# Binding an AraC-like DNA-binding protein

An arginine projects from a helix of the target, an AraC-like DNA-binding protein from an unclassified Microbacterium, and meets valine, serine, tyrosine and glutamate side chains of an 81-residue minibinder. The binder's helix 1 runs past this arginine and across a largely nonpolar surface, helix 2 faces charged residues, and helix 3 reaches a target loop.

Target sequence: MSLNAYIWAANLPLSVCNGTPFRVLLQLADRADDLGYGAYPHVSTIAERLECSERTVQRAIKELRACDLIREGDQRWVEHLDPRYRPTVYDVLTTALRYTEERGGGLETRGDT

Starting binder: SEEEEIKIIAFGKVVLSYLTEAIENGMSPEKAVEKVKRYLRREVKSEEFRKKVLERAYELAKEYYPDEADEIKEMIEEILQ

Every structure and outcome here is computed, and none is confirmed by experiment. Mutations are always in the binder, and each mutant is built on and compared with the incumbent, the best design so far.

## Helix 1 and the scaffold behind it

Q: Which way does predicted binding move with K7R?

A: It stays about level. In helix 1, binder Lys7 only grazes target Met1 and Tyr6, while arginine rests against Met1. The swap keeps the positive charge, and the closer contact brings no evident benefit, so lysine stays.

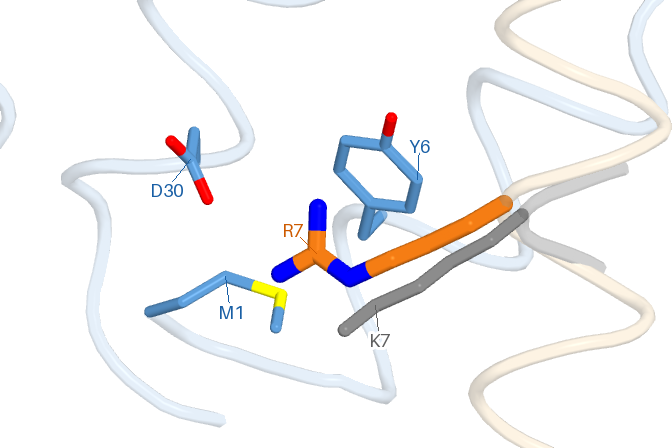
K7R beside target Met1, Tyr6 and Asp30, with the old side chain gray, the new one orange and target residues blue. Each close-up shows one of several predicted models, with close polar atoms joined by dashes; the text follows the consensus of the predictions, so the two can differ.

Q: Is I76V a good idea or a bad one for binding?

A: Neither, really; modelled binding holds steady. Binder position 76, in helix 4, makes no lasting target contact with either side chain, which may be why losing a carbon matters little. Ile76 remains.

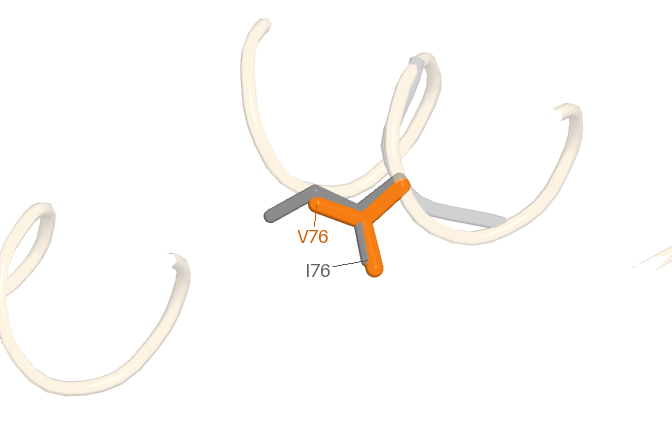
I76V, with no target residue near enough to draw.

Q: Following I9L, how does the mutant compare with the incumbent?

A: It is predicted to bind better and becomes the incumbent. Binder Ile9 in helix 1 lies against target Ala10, and leucine reaches target Asn11 as well. Leucine is the same size but branches farther from the backbone, a shape that seems to suit this surface.

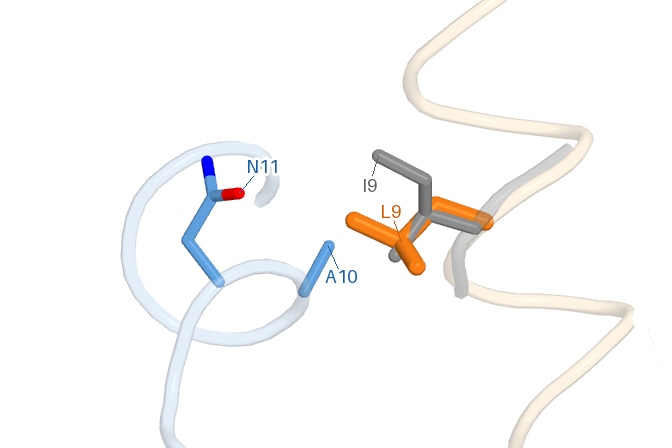
I9L next to target Ala10 and Asn11.

Q: Where does Y18D belong: stronger binder, weaker binder or no change?

A: Weaker binder, by prediction, so tyrosine stays. Binder Tyr18 in helix 1 leans on target Arg23. Aspartate keeps that contact and adds a salt bridge, but binder Ser17 and Glu21 lose their bonds to Arg23 and turn to the backbone of target Gly19 and Thr20. Binder Lys35 also ends up near the like-charged arginine. The new bridge apparently costs more than it supplies.

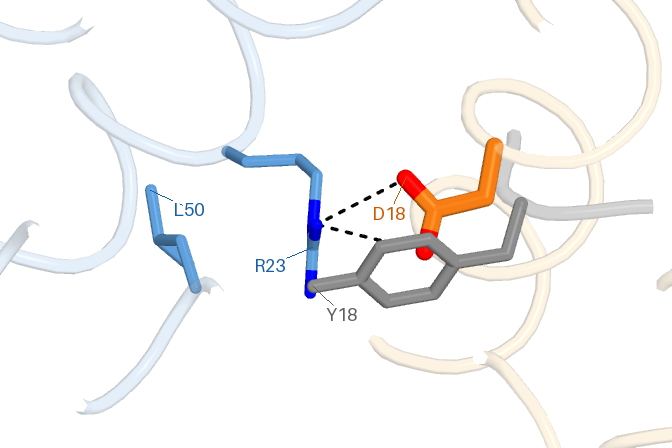
Y18D with target Arg23 and Leu50.

Q: Does I6M help or hurt?

A: It hurts predicted binding badly and is dropped. Binder Ile6 in helix 1 nestles against target Tyr6 and Ile7, whereas methionine holds only Ile7. Binder Ala10 also loses target Leu26, though binder Lys13 settles against target Ala10. A compact, branched side chain probably fits here better than a long, flexible one.

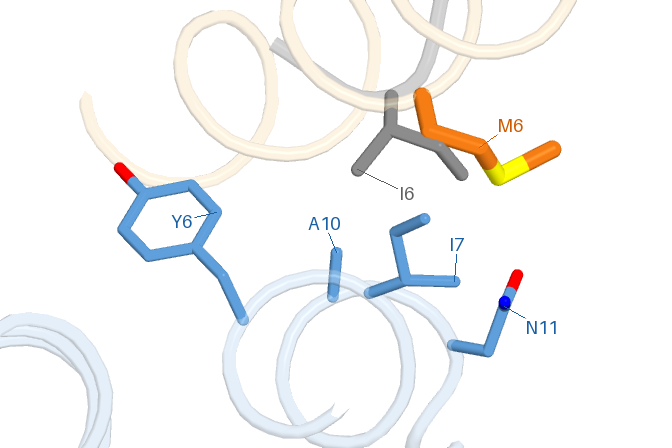
I6M among target Tyr6, Ile7, Ala10 and Asn11.

## Around target Phe22, Arg23 and Glu51

Q: In which direction do K13Y and V14Y together take binding?

A: Steeply downward in the prediction, and neither is kept. In helix 1, binder Lys13 hydrogen-bonds to the backbone of target Ala10 and Leu12 and lies along Leu14 and Phe22, while binder Val14 meets target Phe22 and Arg23. The mutant cannot be placed reliably on the target. Two rings may crowd this closely fitted stretch, but neither can be blamed alone.

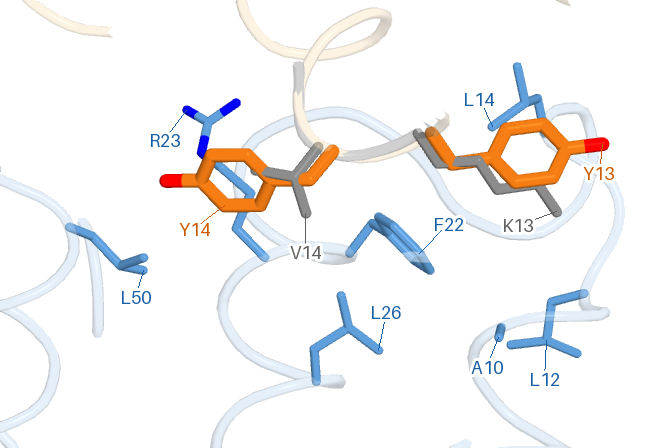
K13Y and V14Y laid onto the earlier design's pose, with target Ala10, Leu12, Leu14, Phe22, Arg23, Leu26 and Leu50.

Q: How about E21F: good idea or bad?

A: Bad, as computed binding drops. Binder Glu21 in helix 1 forms a salt bridge with target Arg23, and phenylalanine finds no steady partner. Giving up the charge pair is the likely cost, and glutamate stays.

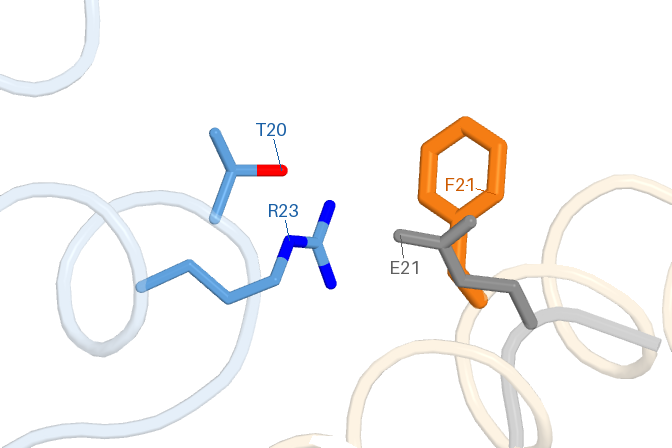
E21F near target Thr20 and Arg23.

Q: With R38Q, how does binding measure up to the incumbent's?

A: It is expected to be far weaker. Binder Arg38 in helix 2 lies against target Glu51 and forms a salt bridge with it. Shorter, neutral glutamine hardly reaches that glutamate, suggesting that charge, length or both matter. Arginine is retained.

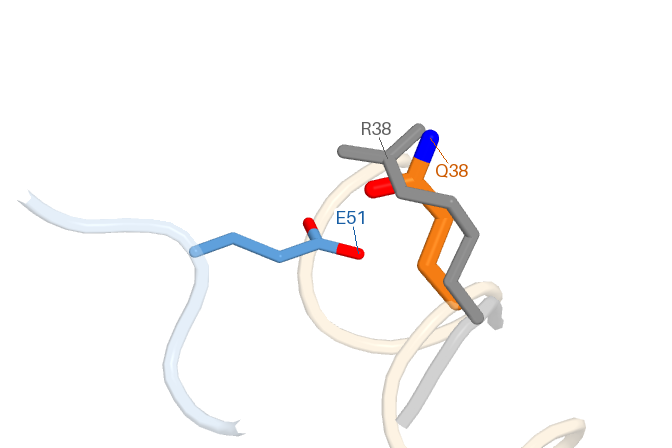
R38Q facing target Glu51.

Q: Stronger, weaker or unchanged: which describes Y18T with R38E?

A: Much weaker, as modelled, and both are discarded. Binder Thr18 only brushes target Arg23, where tyrosine rests firmly, and binder Glu38 replaces the salt bridge to target Glu51 with a like charge. Binder Ser17 and Glu21 again trade Arg23 for the target backbone. Repulsion plausibly contributes, but the two mutations' shares cannot be separated.

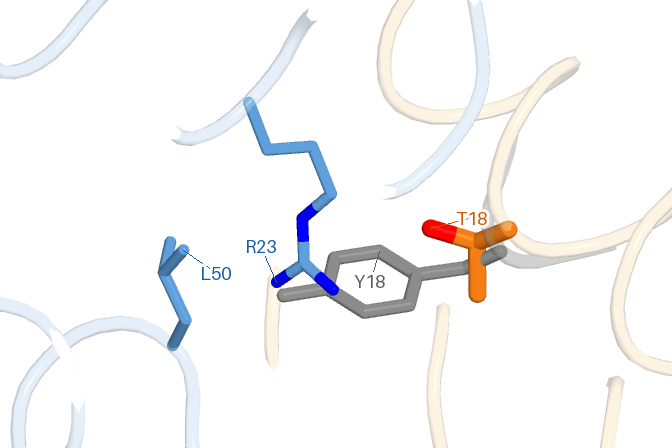
Y18T beside target Arg23 and Leu50.

Q: Does pairing K13E with Y18W help or hurt?

A: Neither; predicted binding is similar, and the incumbent stands. Binder Glu13 loses lysine's hydrogen bonds to the target backbone but still lies on target Leu14 and Phe22. Binder Trp18 keeps target Arg23 and adds Leu50, while binder Glu3 and Ile6 pick up target Met1 and Leu3, respectively. Gains may offset losses, or both mutations may be harmless.

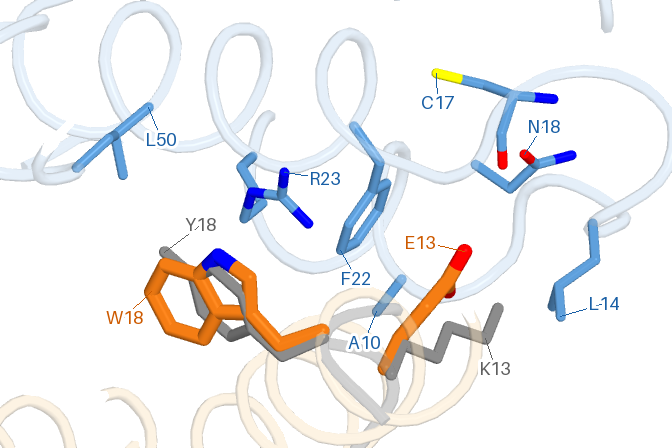
K13E and Y18W with target residues including Ala10, Leu14, Phe22, Arg23 and Leu50.

Q: Where does binding go with S17R?

A: Sharply down, according to the prediction, so serine stays. Binder Ser17 in helix 1 sits against target Gly19 and hydrogen-bonds to Arg23. With arginine, no dependable bound arrangement emerges. A long, positive side chain may both crowd the target loop and repel Arg23.

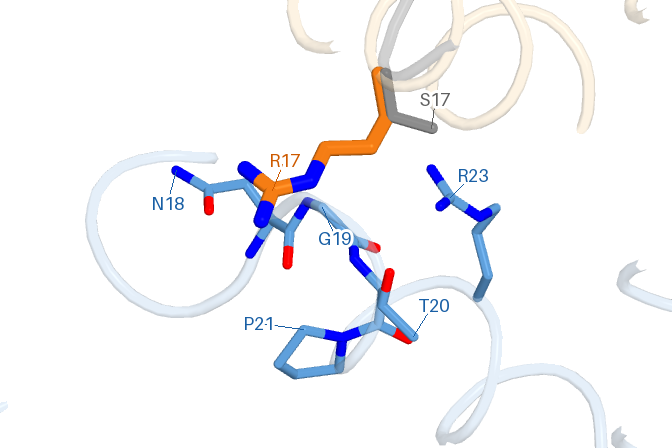
S17R laid onto the earlier design's pose, with target Asn18, Gly19, Thr20, Pro21 and Arg23.

## The outskirts of the interface

Q: Is E68K a good or a bad move for binding?

A: A good one: predicted affinity rises, and this mutant becomes the incumbent. Neither side chain at binder position 68, in helix 4, steadily touches the target, but nearby binder Tyr65 gains a hydrogen bond to target Asn18. The charge reversal may act indirectly, though the contacts do not show how.

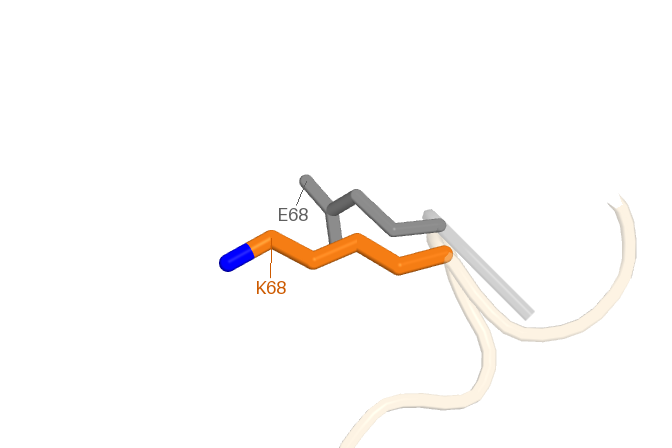
E68K, with no target residue within drawing distance.

Q: After K35I, how does the mutant stand against the incumbent?

A: It is predicted to bind comparably and is not adopted. Binder Lys35 in helix 2 skims target Leu50 and Glu51, and isoleucine skims only Glu51. Binder Ser17 gains contact with target Gly19, and binder Tyr18 bonds to the backbone of target Leu50. Perhaps balancing this, binder Arg42 and Tyr65 lose their bonds to target Glu51 and Asn18.

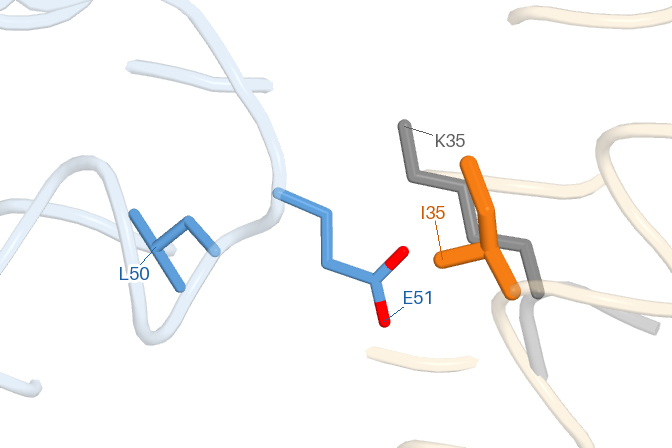
K35I near target Leu50 and Glu51.

## The middle of helix 1

Q: Which bin takes V14T: stronger, weaker or no change?

A: Weaker, by a wide predicted margin, so valine stays. Binder Val14 touches target Phe22 and Arg23, but threonine keeps only Arg23. Binder Ile6 also loses target Ala10, and binder Tyr65 its bond to target Asn18. Threonine has nearly valine's shape, with a hydroxyl replacing a methyl, so polarity beside the aromatic ring is the likely problem.

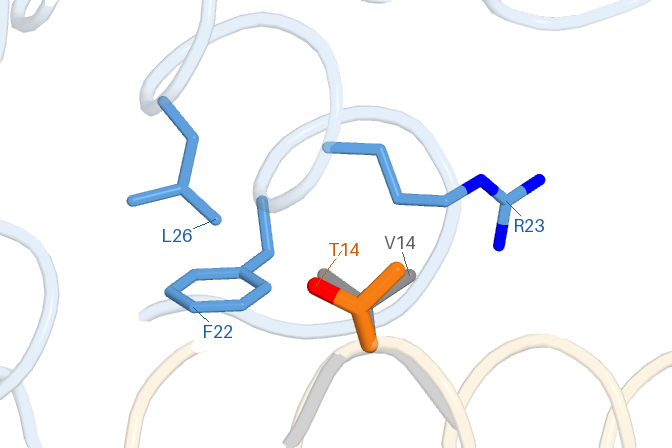
V14T among target Phe22, Arg23 and Leu26.

Q: Is A10K a help or a hindrance?

A: A severe hindrance to modelled binding, and alanine stays. Binder Ala10 tucks against target Tyr6 and Leu26. Lysine keeps both and adds target Ala10, while binder Ser17 and Glu21 gain contacts with target Gly19 and Thr20. However, binder Glu3 and Ile6 lose target Leu3 and Ala10. Fitting a long, charged side chain into this nonpolar spot probably outweighs the gains.

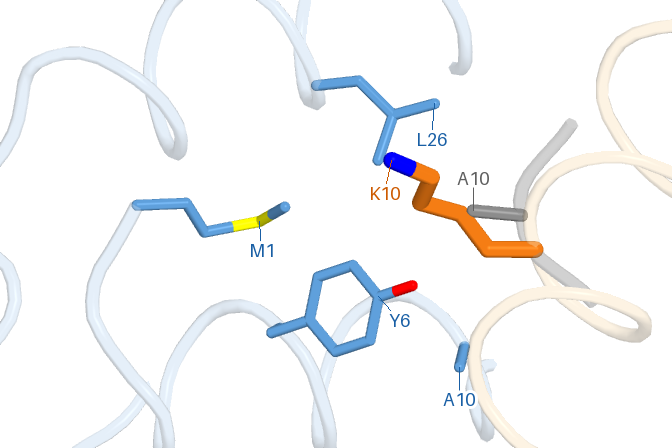
A10K with target Met1, Tyr6, Ala10 and Leu26.

## Beside target Leu14 and Leu3

Q: Which way does Y64W shift binding?

A: Downward, as computed, so tyrosine is kept. Either ring at binder position 64, in helix 3, rests on target Leu14, but with tryptophan the neighboring binder Tyr65 loses its hydrogen bond to target Asn18. The larger ring may disturb the fit along this loop.

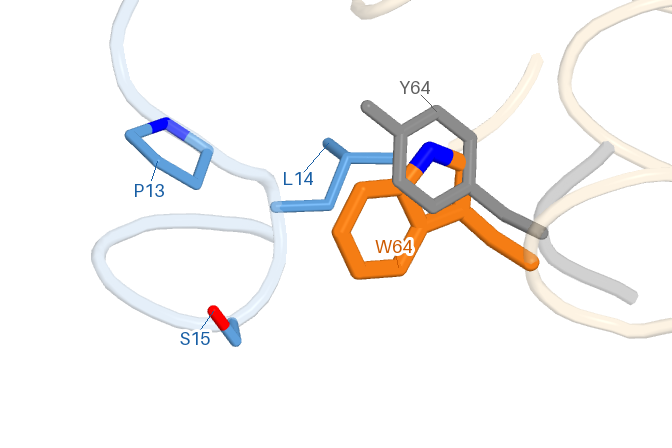
Y64W alongside target Pro13, Leu14 and Ser15.

Q: E3M together with L19Y: good idea or bad?

A: Good; predicted affinity climbs, and both are carried forward. In helix 1, binder Met3 meets target Leu3 as glutamate does, but offers it a nonpolar partner. Binder position 19 has no steady target contact before or after. Binder Leu9, Leu16 and Ser17 gain contacts with target Asn11, Leu14 and Gly19, respectively, while binder Ile6 and Ala10 lose target Ala10 and Leu26. Neither mutation is tested alone, so the credit belongs to the pair.

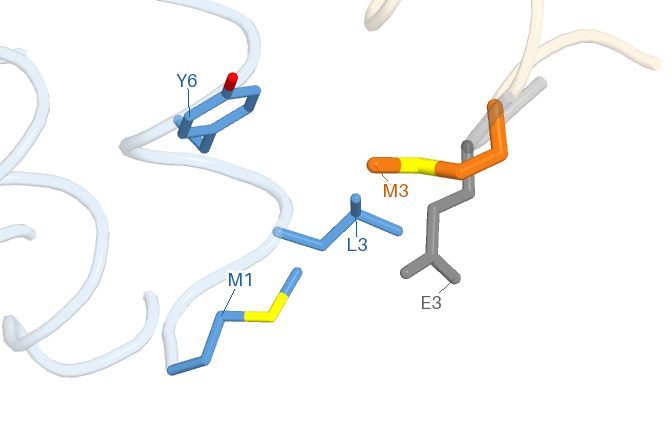
E3M beside target Met1, Leu3 and Tyr6.

## The whole interface

The best design overall combines E3M, I9L, L19Y and E68K. It is predicted to bind far better than the starting binder, with a confidently modelled interface.

Final binder: SEMEEIKILAFGKVVLSYYTEAIENGMSPEKAVEKVKRYLRREVKSEEFRKKVLERAYELAKEYYPDKADEIKEMIEEILQ

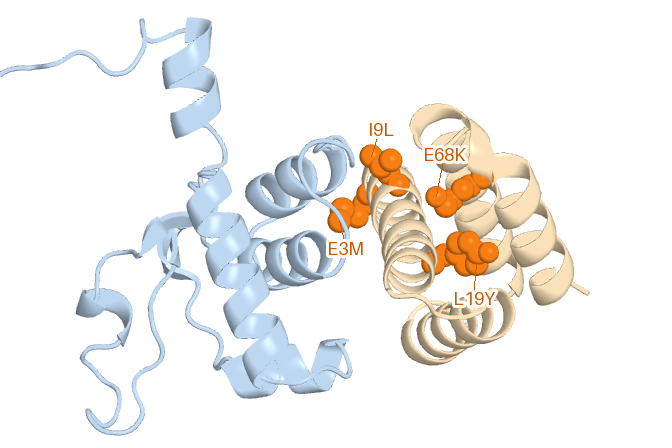
The final complex, with the target pale blue, the binder pale orange and side chains that differ from the start as orange spheres.

The predictions favor a helix 1 with closely fitted nonpolar side chains: binder Ile6 against target Tyr6 and Ile7, leucine at binder position 9 by target Asn11, a small alanine at binder position 10, and valine at 14. Methionine at 6, lysine at 10 and threonine at 14 each weaken predicted binding greatly.

Around target Arg23, they favor the binder's small, hydrogen-bonding Ser17, an aromatic ring at 18 and acidic Glu21. Target Glu51 is best served by a long, positive partner, binder Arg38. Along the target loop holding Leu14 and Asn18, the favored design places binder Lys13, Tyr64 and Tyr65, although Glu13 is tolerated alongside Trp18. Binder Lys68 and the pairing of Met3 with Tyr19 are also favored, for less certain reasons.

The predictions argue against extra bulk where the fit appears close, as with binder Arg17, Trp64 or paired tyrosines at 13 and 14. They also discourage removing the charged partners of target Arg23 and Glu51, or adding a salt bridge that displaces the bonds already there.